Designing a minibinder against a Methylomonas acetyltransferase

The target is a GCN5-related N-acetyltransferase from Methylomonas, and the sequence used here may be just one domain of the protein. The binding site spans helices, strands and neighboring loops, where aromatic and aliphatic side chains lie among charged ones.

Target sequence: MQAINDISERHAEVIGLKVRRVTEPAAIETVSRLAGDIWRDHYKPIIGERQVEYMLNRFQSPDAISKQIAVGYQYFLLFCNARPSGYFAWLADTEDQSLHISKLYIDKPQQRSGLGRRIISVAEQHCRTQNFRYIWLTVNRHNQFAVDFYLRNGFVNSGAVVQDIGDGFVMDDYRMVKVLSVAEQ

The starting design, a helical minibinder of 91 residues: MRRRRELSWQDRQILRSAIRRLKRYGREEFEEFLRSLDRSGFDYKDFAERHFGDDEDFELLLKVFEAFYDAYQRVRERYPDISAEELEREV

In silico complex, binder last:
């Protein structure tokens, strides 16, 4: 019996996971569609339909994603058994030596599969190769599942952040931080 | 007080990232861009083409100029008195 050794087995064997960097228009359209599906299903009860549609248009339209990539955001599609199953994005700040996870969305069928932890691990490894000090993100304070997920993965809740994002909408979040280097007190 | 104006994290990140990238391609051209933004009839597409039209990265740079311009206009809607040069210093 042969072992499958052509791919990194430690990463690939999380149930047929593949991670593809998004650079081309077709992949950007796929991210935008996934965002629409996941956000409408998950976030309408938390922030309401009007805010979901506002944020999708402002931050996750194909044009918005293209502009983000142009200024340095990196987007990634997740495929489980060849099916698009989620996406994530981050922005490195080399002056601050930090990585901001701006998006991490996993389609409902895959939410309890360990995929999110795997993506956090990918982000940590990227930070180590870049000698970054910390990872940060914000998460809606009422999204208890996500808050608990980040706490279990070594993030610390560093306080509330309320952002005015236009048209009378706010993002009412916790800032979550994971320190990667031991710093002096 | 840490800053004079509140920007969304998203707009701040877009602006900071665009500034860094544009400076890398041409700091003097970027400074001229900042001085020109508020002039009547300013056209960032024409500006980008004049200064970077022969650059192999021109299509990328055009998108970066657009991202900066759009974010700056959003900031100006809330803070009409801010200049592009002031904004560059704040972010």

All structures and outcomes described here are computed predictions, and none comes from an experiment. Each candidate is made from the best design so far, called the template, and is compared with it. Mutations are always in the binder, and the target's residues are marked as such.

1. What happens when W9R and Q10E are made together in the binder's helix 1? Predicted binding is weaker, so the starting design remains the template. W9 rests against target W136 and Q163. Arginine keeps the W136 contact and a backbone hydrogen bond to Q163, but no longer packs against Q163. E10 stays on target F59, as the glutamine does, and adds a salt bridge to target K103. Elsewhere, binder K63 loses its salt bridge to target D63, and binder D70 comes near that same acid. The losses seem to outweigh the new charge pair, although the two mutations cannot be judged separately.

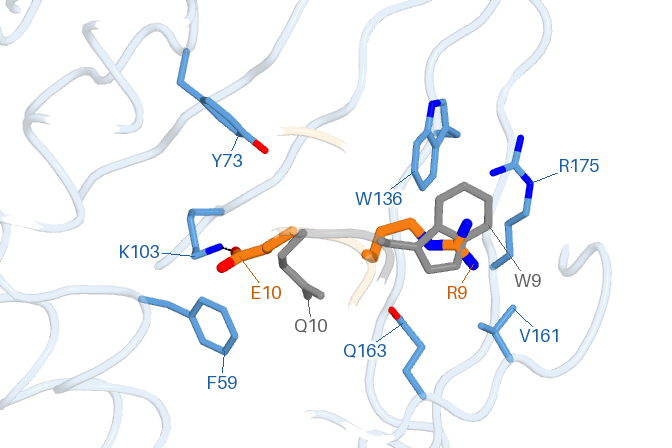
W9R and Q10E, with old side chains in gray, new ones in orange, and target residues including F59, K103, W136 and Q163 in blue. In every panel, a dashed line is a polar contact in that particular model; the description keeps to bonds found in a majority of the models.

2. How does the design fare with R16Q in helix 1 and E66P in helix 4? It ranks far lower, and both mutations are dropped. R16 forms a salt bridge with target D93, which glutamine only grazes. Proline at 66 still touches target K67 but lacks the glutamate's salt bridge to it. The like-charge pairing of E66 with target D63 disappears, but binder D70 now approaches that acid and binder K63 loses its bridge to it. Proline also has no amide hydrogen to give to a helix, so backbone strain may add to the cost of the lost charge pairs.

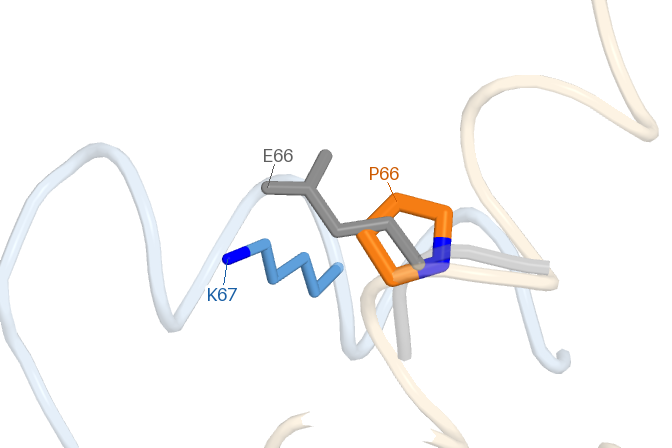
E66P beside target K67.

3. What does S8F do in the loop just before helix 1? It is predicted to boost binding, and this candidate becomes the template. Serine makes only glancing contact with target R58, Q163 and D164, whereas phenylalanine settles against target F59, Q163, I165 and M171. Nearby, binder W9 shifts from target W136 to S102, binder Q13 gains packing against target Y73, and binder D11 loses its salt bridge to target R58. The likely source of the gain is a large ring covering a mostly nonpolar patch that serine is too small to fill.

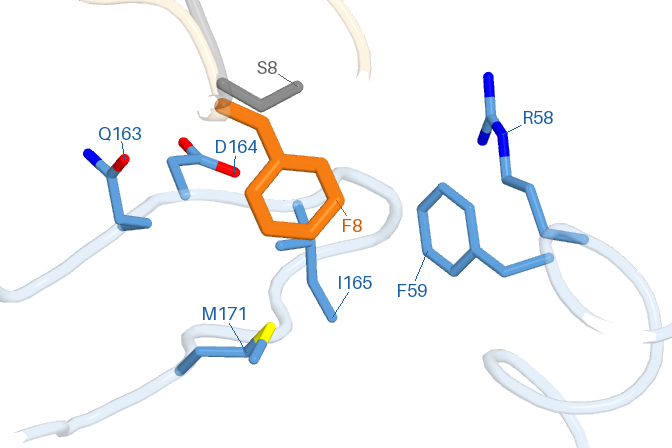
S8F among target R58, F59, Q163, D164, I165 and M171.

4. With F8 in place, what is the effect of K63H and E66I in helix 4? The modelled interface deteriorates sharply, and the pair is discarded. In the template, K63 forms a salt bridge with target D63 and lies along target S66, K67 and A70. Binder E66 touches target K67, though it also sits near the like charge of D63. The candidate cannot be placed reliably on the target, so there are no new contacts to interpret. Replacing two flexible, charged side chains with a ring and a branched hydrocarbon plausibly spoils the match to this polar surface.

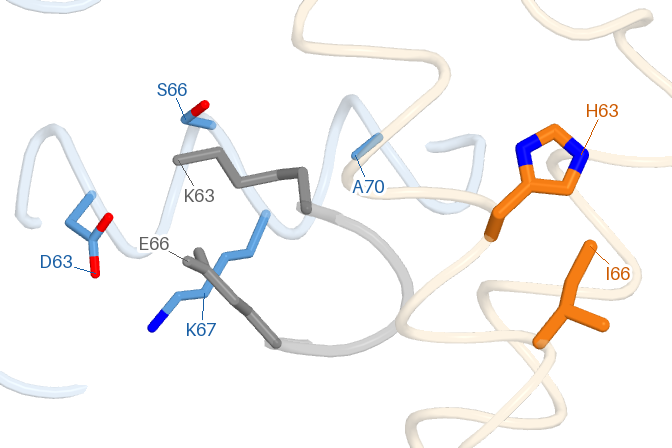
K63H and E66I, laid onto the template's pose, near target D63, S66, K67 and A70.

5. What follows from reversing a charge in helix 4 with E77K? Predicted binding is about the same, and the template stands. E77 forms a salt bridge with target R58, while the lysine merely brushes target D167. Binder D11 now pairs with R58, which may make up for the loss. A similar trade occurs along helix 1, where binder R16 gains a bridge to target E95 as binder R20 loses one to target D93.

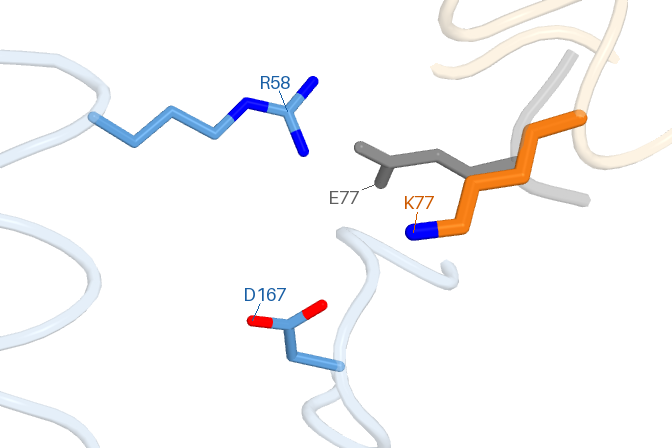
E77K with target R58 and D167.

6. How does Q13L, in helix 1, compare with the template? It ranks about level and is not adopted. Glutamine makes hydrogen bonds to target Y73 and H100 and leans on Y73 and L91. Leucine gives up those bonds and fits against target L91, H100 and W136, while binder W9 moves from target S102 back to W136. Polar bonding appears to be exchanged for nonpolar packing of similar worth.

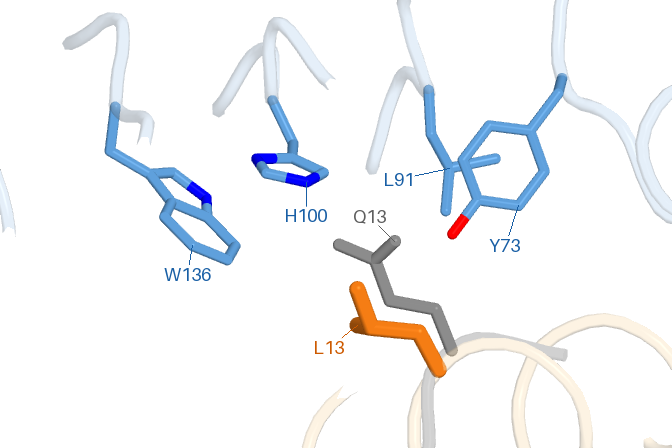
Q13L among target Y73, L91, H100 and W136.

7. What does R78V do in helix 4? It is computed to be roughly neutral, leaving the template as it is. Arginine both touches target D164 and forms a salt bridge with it, and valine keeps only the touch. Elsewhere, binder Q10 gains a hydrogen bond to target Q68, binder V64 meets target V71, and binder R74 meets target F59. These additions may offset the missing bridge, or the bridge may contribute little in the first place.

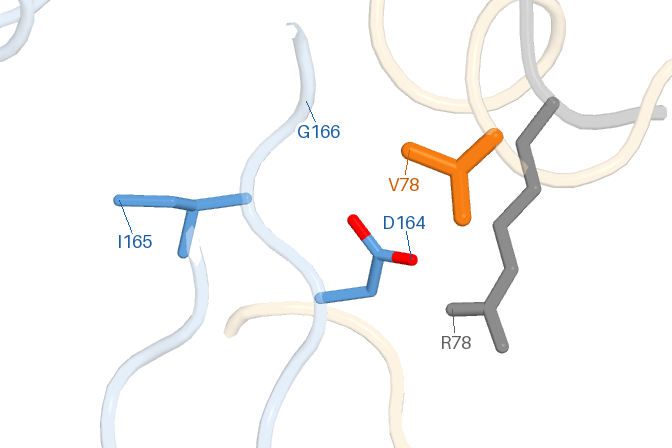
R78V near target D164, I165 and G166.

8. What is the result of L60F, also in helix 4? The mutation is predicted to diminish binding, so leucine stays. Both side chains rest on target A70, and the larger ring finds no further partner. Binder R21 even gains contact with target V71 and a hydrogen bond to its backbone. The contacts do not explain this result, although the ring may be harder to accommodate than leucine.

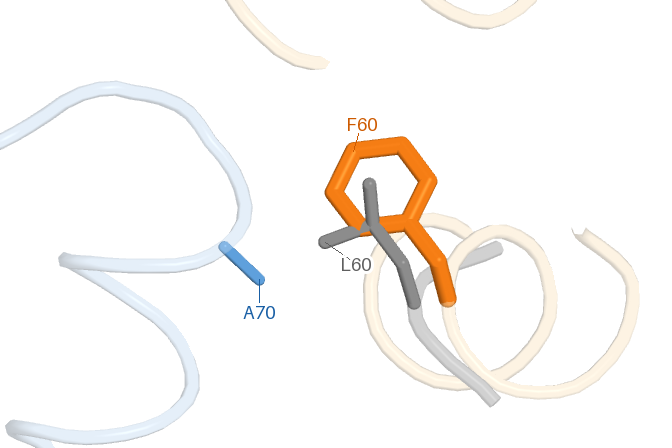
L60F beside target A70.

9. How does the interface respond to R21E in helix 1 together with K63M in helix 4? The pair is computed to be unfavorable and is not kept. R21 donates a hydrogen bond to the backbone of target A70, which glutamate cannot do, and E21 has no lasting contact with the target. Methionine at 63 still lies against target S66 and A70, but loses the lysine's contact with K67 and its salt bridge to D63. Binder R20 also loses its bridge to target D93. Either mutation could be responsible, since each removes a positive side chain from the same target helix.

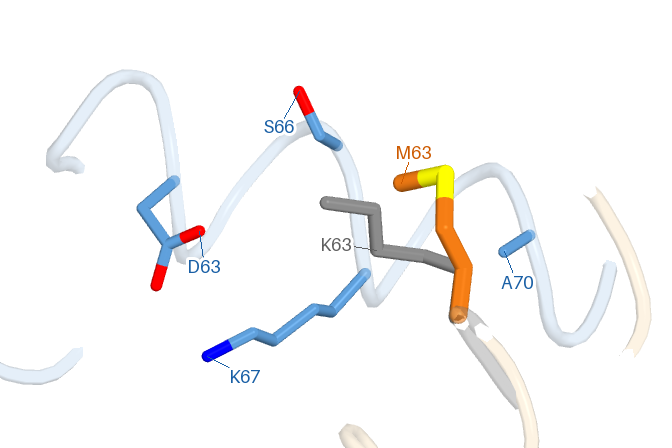
K63M with target D63, S66, K67 and A70.

10. What happens in helix 1 when Q10E is paired with W9Y? Predicted binding hardly changes, and the template is retained. In this template W9 lies against target H100 and S102. Tyrosine contacts target H100, W136 and Q163 and makes a backbone hydrogen bond to Q163. E10 keeps target F59 and adds a hydrogen bond to Q68 and a salt bridge to K103, while binder D11 pairs with target R58. A richer set of contacts thus need not raise the rank. Comparison with candidate 1 suggests that tyrosine suits position 9 better than arginine, though the templates differ.

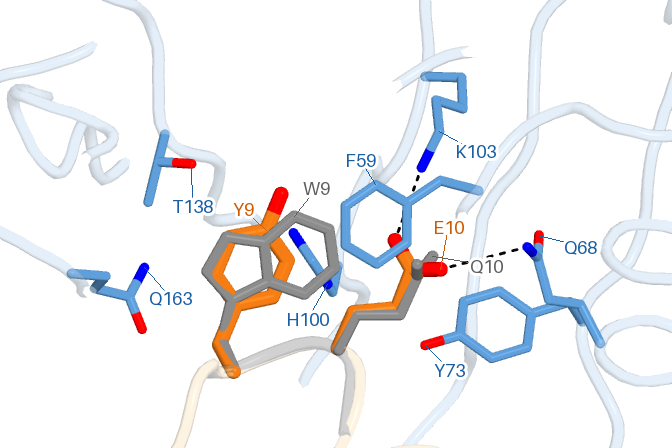
W9Y and Q10E with target residues including F59, Q68, H100, K103 and Q163.

11. What if the charge at position 77 in helix 4 is removed, with E77Q? The candidate ranks about the same, and E77 stays. Glutamine loses the salt bridge to target R58 and makes no consistent contact of its own. As with E77K, binder D11 pairs with R58 instead. Both results suggest that the binder can supply this arginine with an acidic partner from either position.

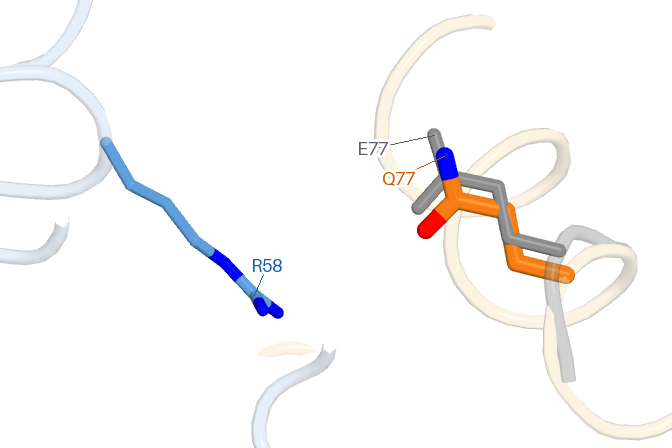
E77Q beside target R58.

12. What does R16L do in helix 1? The modelled interface is about as good as before, so the template does not change. In this template R16 only skims target D93, and leucine has no persistent partner on the target, so there seems to be little to lose. This hints that E66P is the more damaging mutation in candidate 2, although that candidate has a different template and a different replacement at 16.

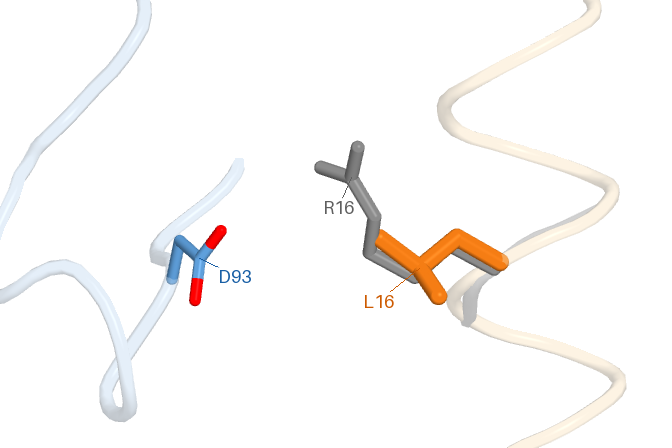
R16L near target D93.

13. How does F8Y, which adds a hydroxyl to the ring in the loop, affect the design? It is computed to make little difference, and phenylalanine is kept. Tyrosine preserves the contacts with target F59, Q163 and I165 but not the one with M171. Binder W9 regains target W136, and binder D11 regains its bridge to target R58. Taken with S8F, this suggests that the aromatic ring is what matters at position 8.

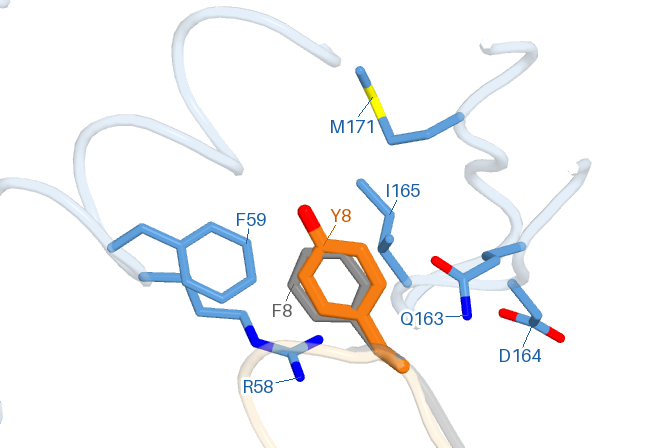
F8Y among target R58, F59, Q163, D164, I165 and M171.

14. What comes of A67V in helix 4? Predicted binding is far weaker, and alanine remains. A67 sits against target K67, and valine touches both K67 and V71. Binder D11, Q13 and K63 also gain contacts, with target R58, W136 and S66 respectively. However, binder F8 loses its hold on target F59, Q163 and I165. A reasonable inference is that the branched side chain acts as a wedge at a close-fitting spot, shifting the binder enough to unseat the ring in the loop.

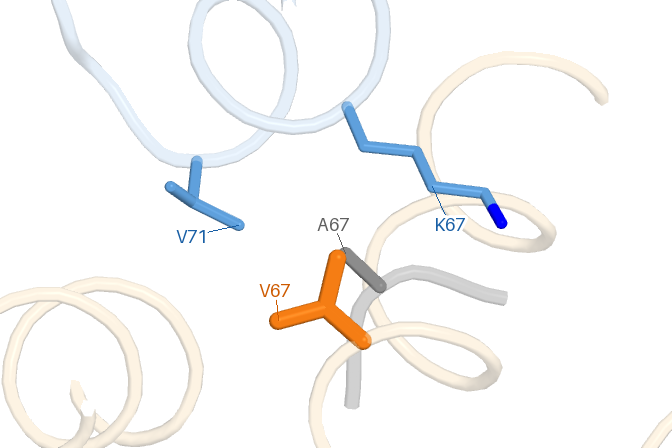
A67V with target K67 and V71.

15. What happens when Q13L in helix 1 and R78V in helix 4 are combined? The modelled interface improves, and this candidate becomes the template. As in the single mutants, L13 trades hydrogen bonds to target Y73 and H100 for a seat against L91, H100 and W136, while V78 touches target D164 without a salt bridge. What is new lies in the binder's opening loop: R5 forms a salt bridge with target D164, and the backbone of E6 hydrogen-bonds to the backbone of target V162 and D164. Binder W9 leaves target H100 and S102, and binder R74 no longer brings its charge close to that of target R58. Neither mutation helps alone, so the gain belongs to the pair. Perhaps removing R78 frees D164 while L13 adjusts the seating of helix 1, letting the loop lie along the target strand.

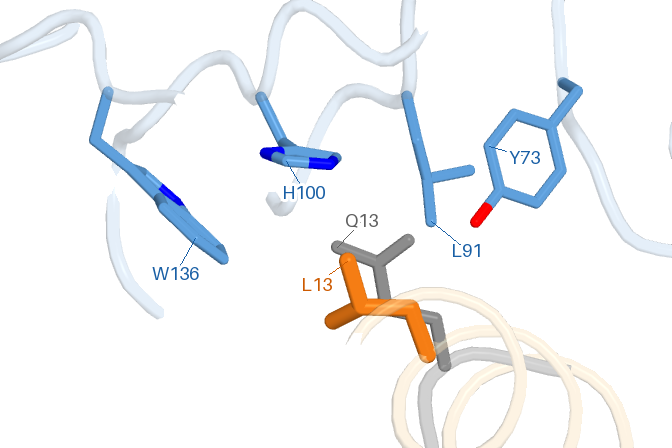
Q13L, in the combined candidate, with target Y73, L91, H100 and W136.

16. How do W9I in helix 1 and E86D in helix 5 fare on this template? Predicted binding is essentially unchanged, and neither is carried forward. Isoleucine keeps the tryptophan's contact with target W136 and its backbone hydrogen bond to Q163, and adds packing against T138 and Q163. Neither acid at position 86 engages the target steadily. Binder R21 loses its hydrogen bond to the backbone of target A70. Position 9 appears to accept a nonpolar side chain without a ring.

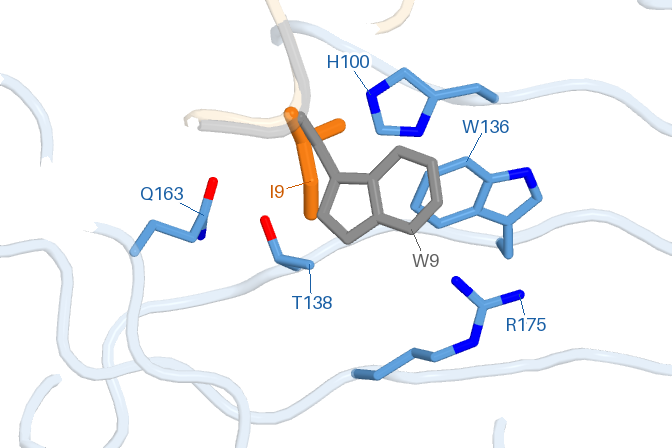
W9I with target H100, W136, T138, Q163 and R175.

The best design overall is candidate 15, which carries S8F, Q13L and R78V. It ranks far higher than the starting design, and its interface is predicted with confidence.

Final sequence: MRRRRELFWQDRLILRSAIRRLKRYGREEFEEFLRSLDRSGFDYKDFAERHFGDDEDFELLLKVFEAFYDAYQRVREVYPDISAEELEREV

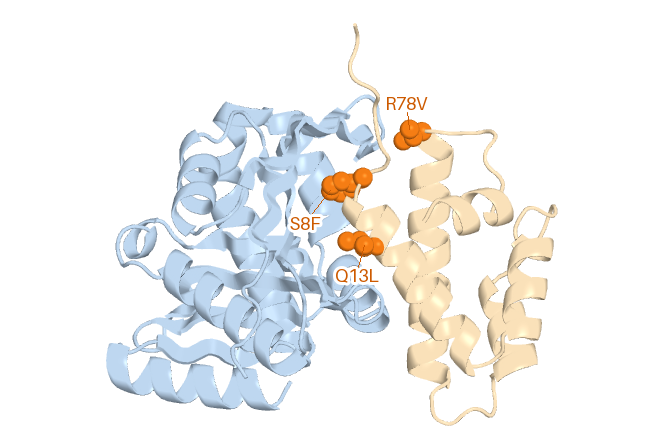
The final complex, with the target in pale blue, the binder in pale orange, and the side chains that differ from the start as orange spheres.

The predictions favor a binder that engages this target through its opening loop, helix 1 and helix 4. The clearest preference is for an aromatic ring at binder position 8, either phenylalanine or tyrosine, against target F59, Q163 and I165. Leucine at 13, facing target L91, H100 and W136, is favored in combination with valine at 78, an arrangement in which the loop bonds backbone to backbone with target V162 and D164. Position 9, beside target W136, appears to accept tryptophan, tyrosine or isoleucine.

Along the target helix running from D63 to V71, the predictions favor a small alanine at binder position 67 and leucine at 60. They also favor keeping binder R21, K63 and E66, although these charged residues are only ever changed in paired mutations. Binder positions 16 and 77 are more forgiving. The changes to avoid are extra bulk at 67 or 60 and, less certainly, proline in helix 4, arginine at 9 and loss of the charges facing that target helix. A new contact is best judged against the whole modelled interface, since a local gain can come with a loss elsewhere.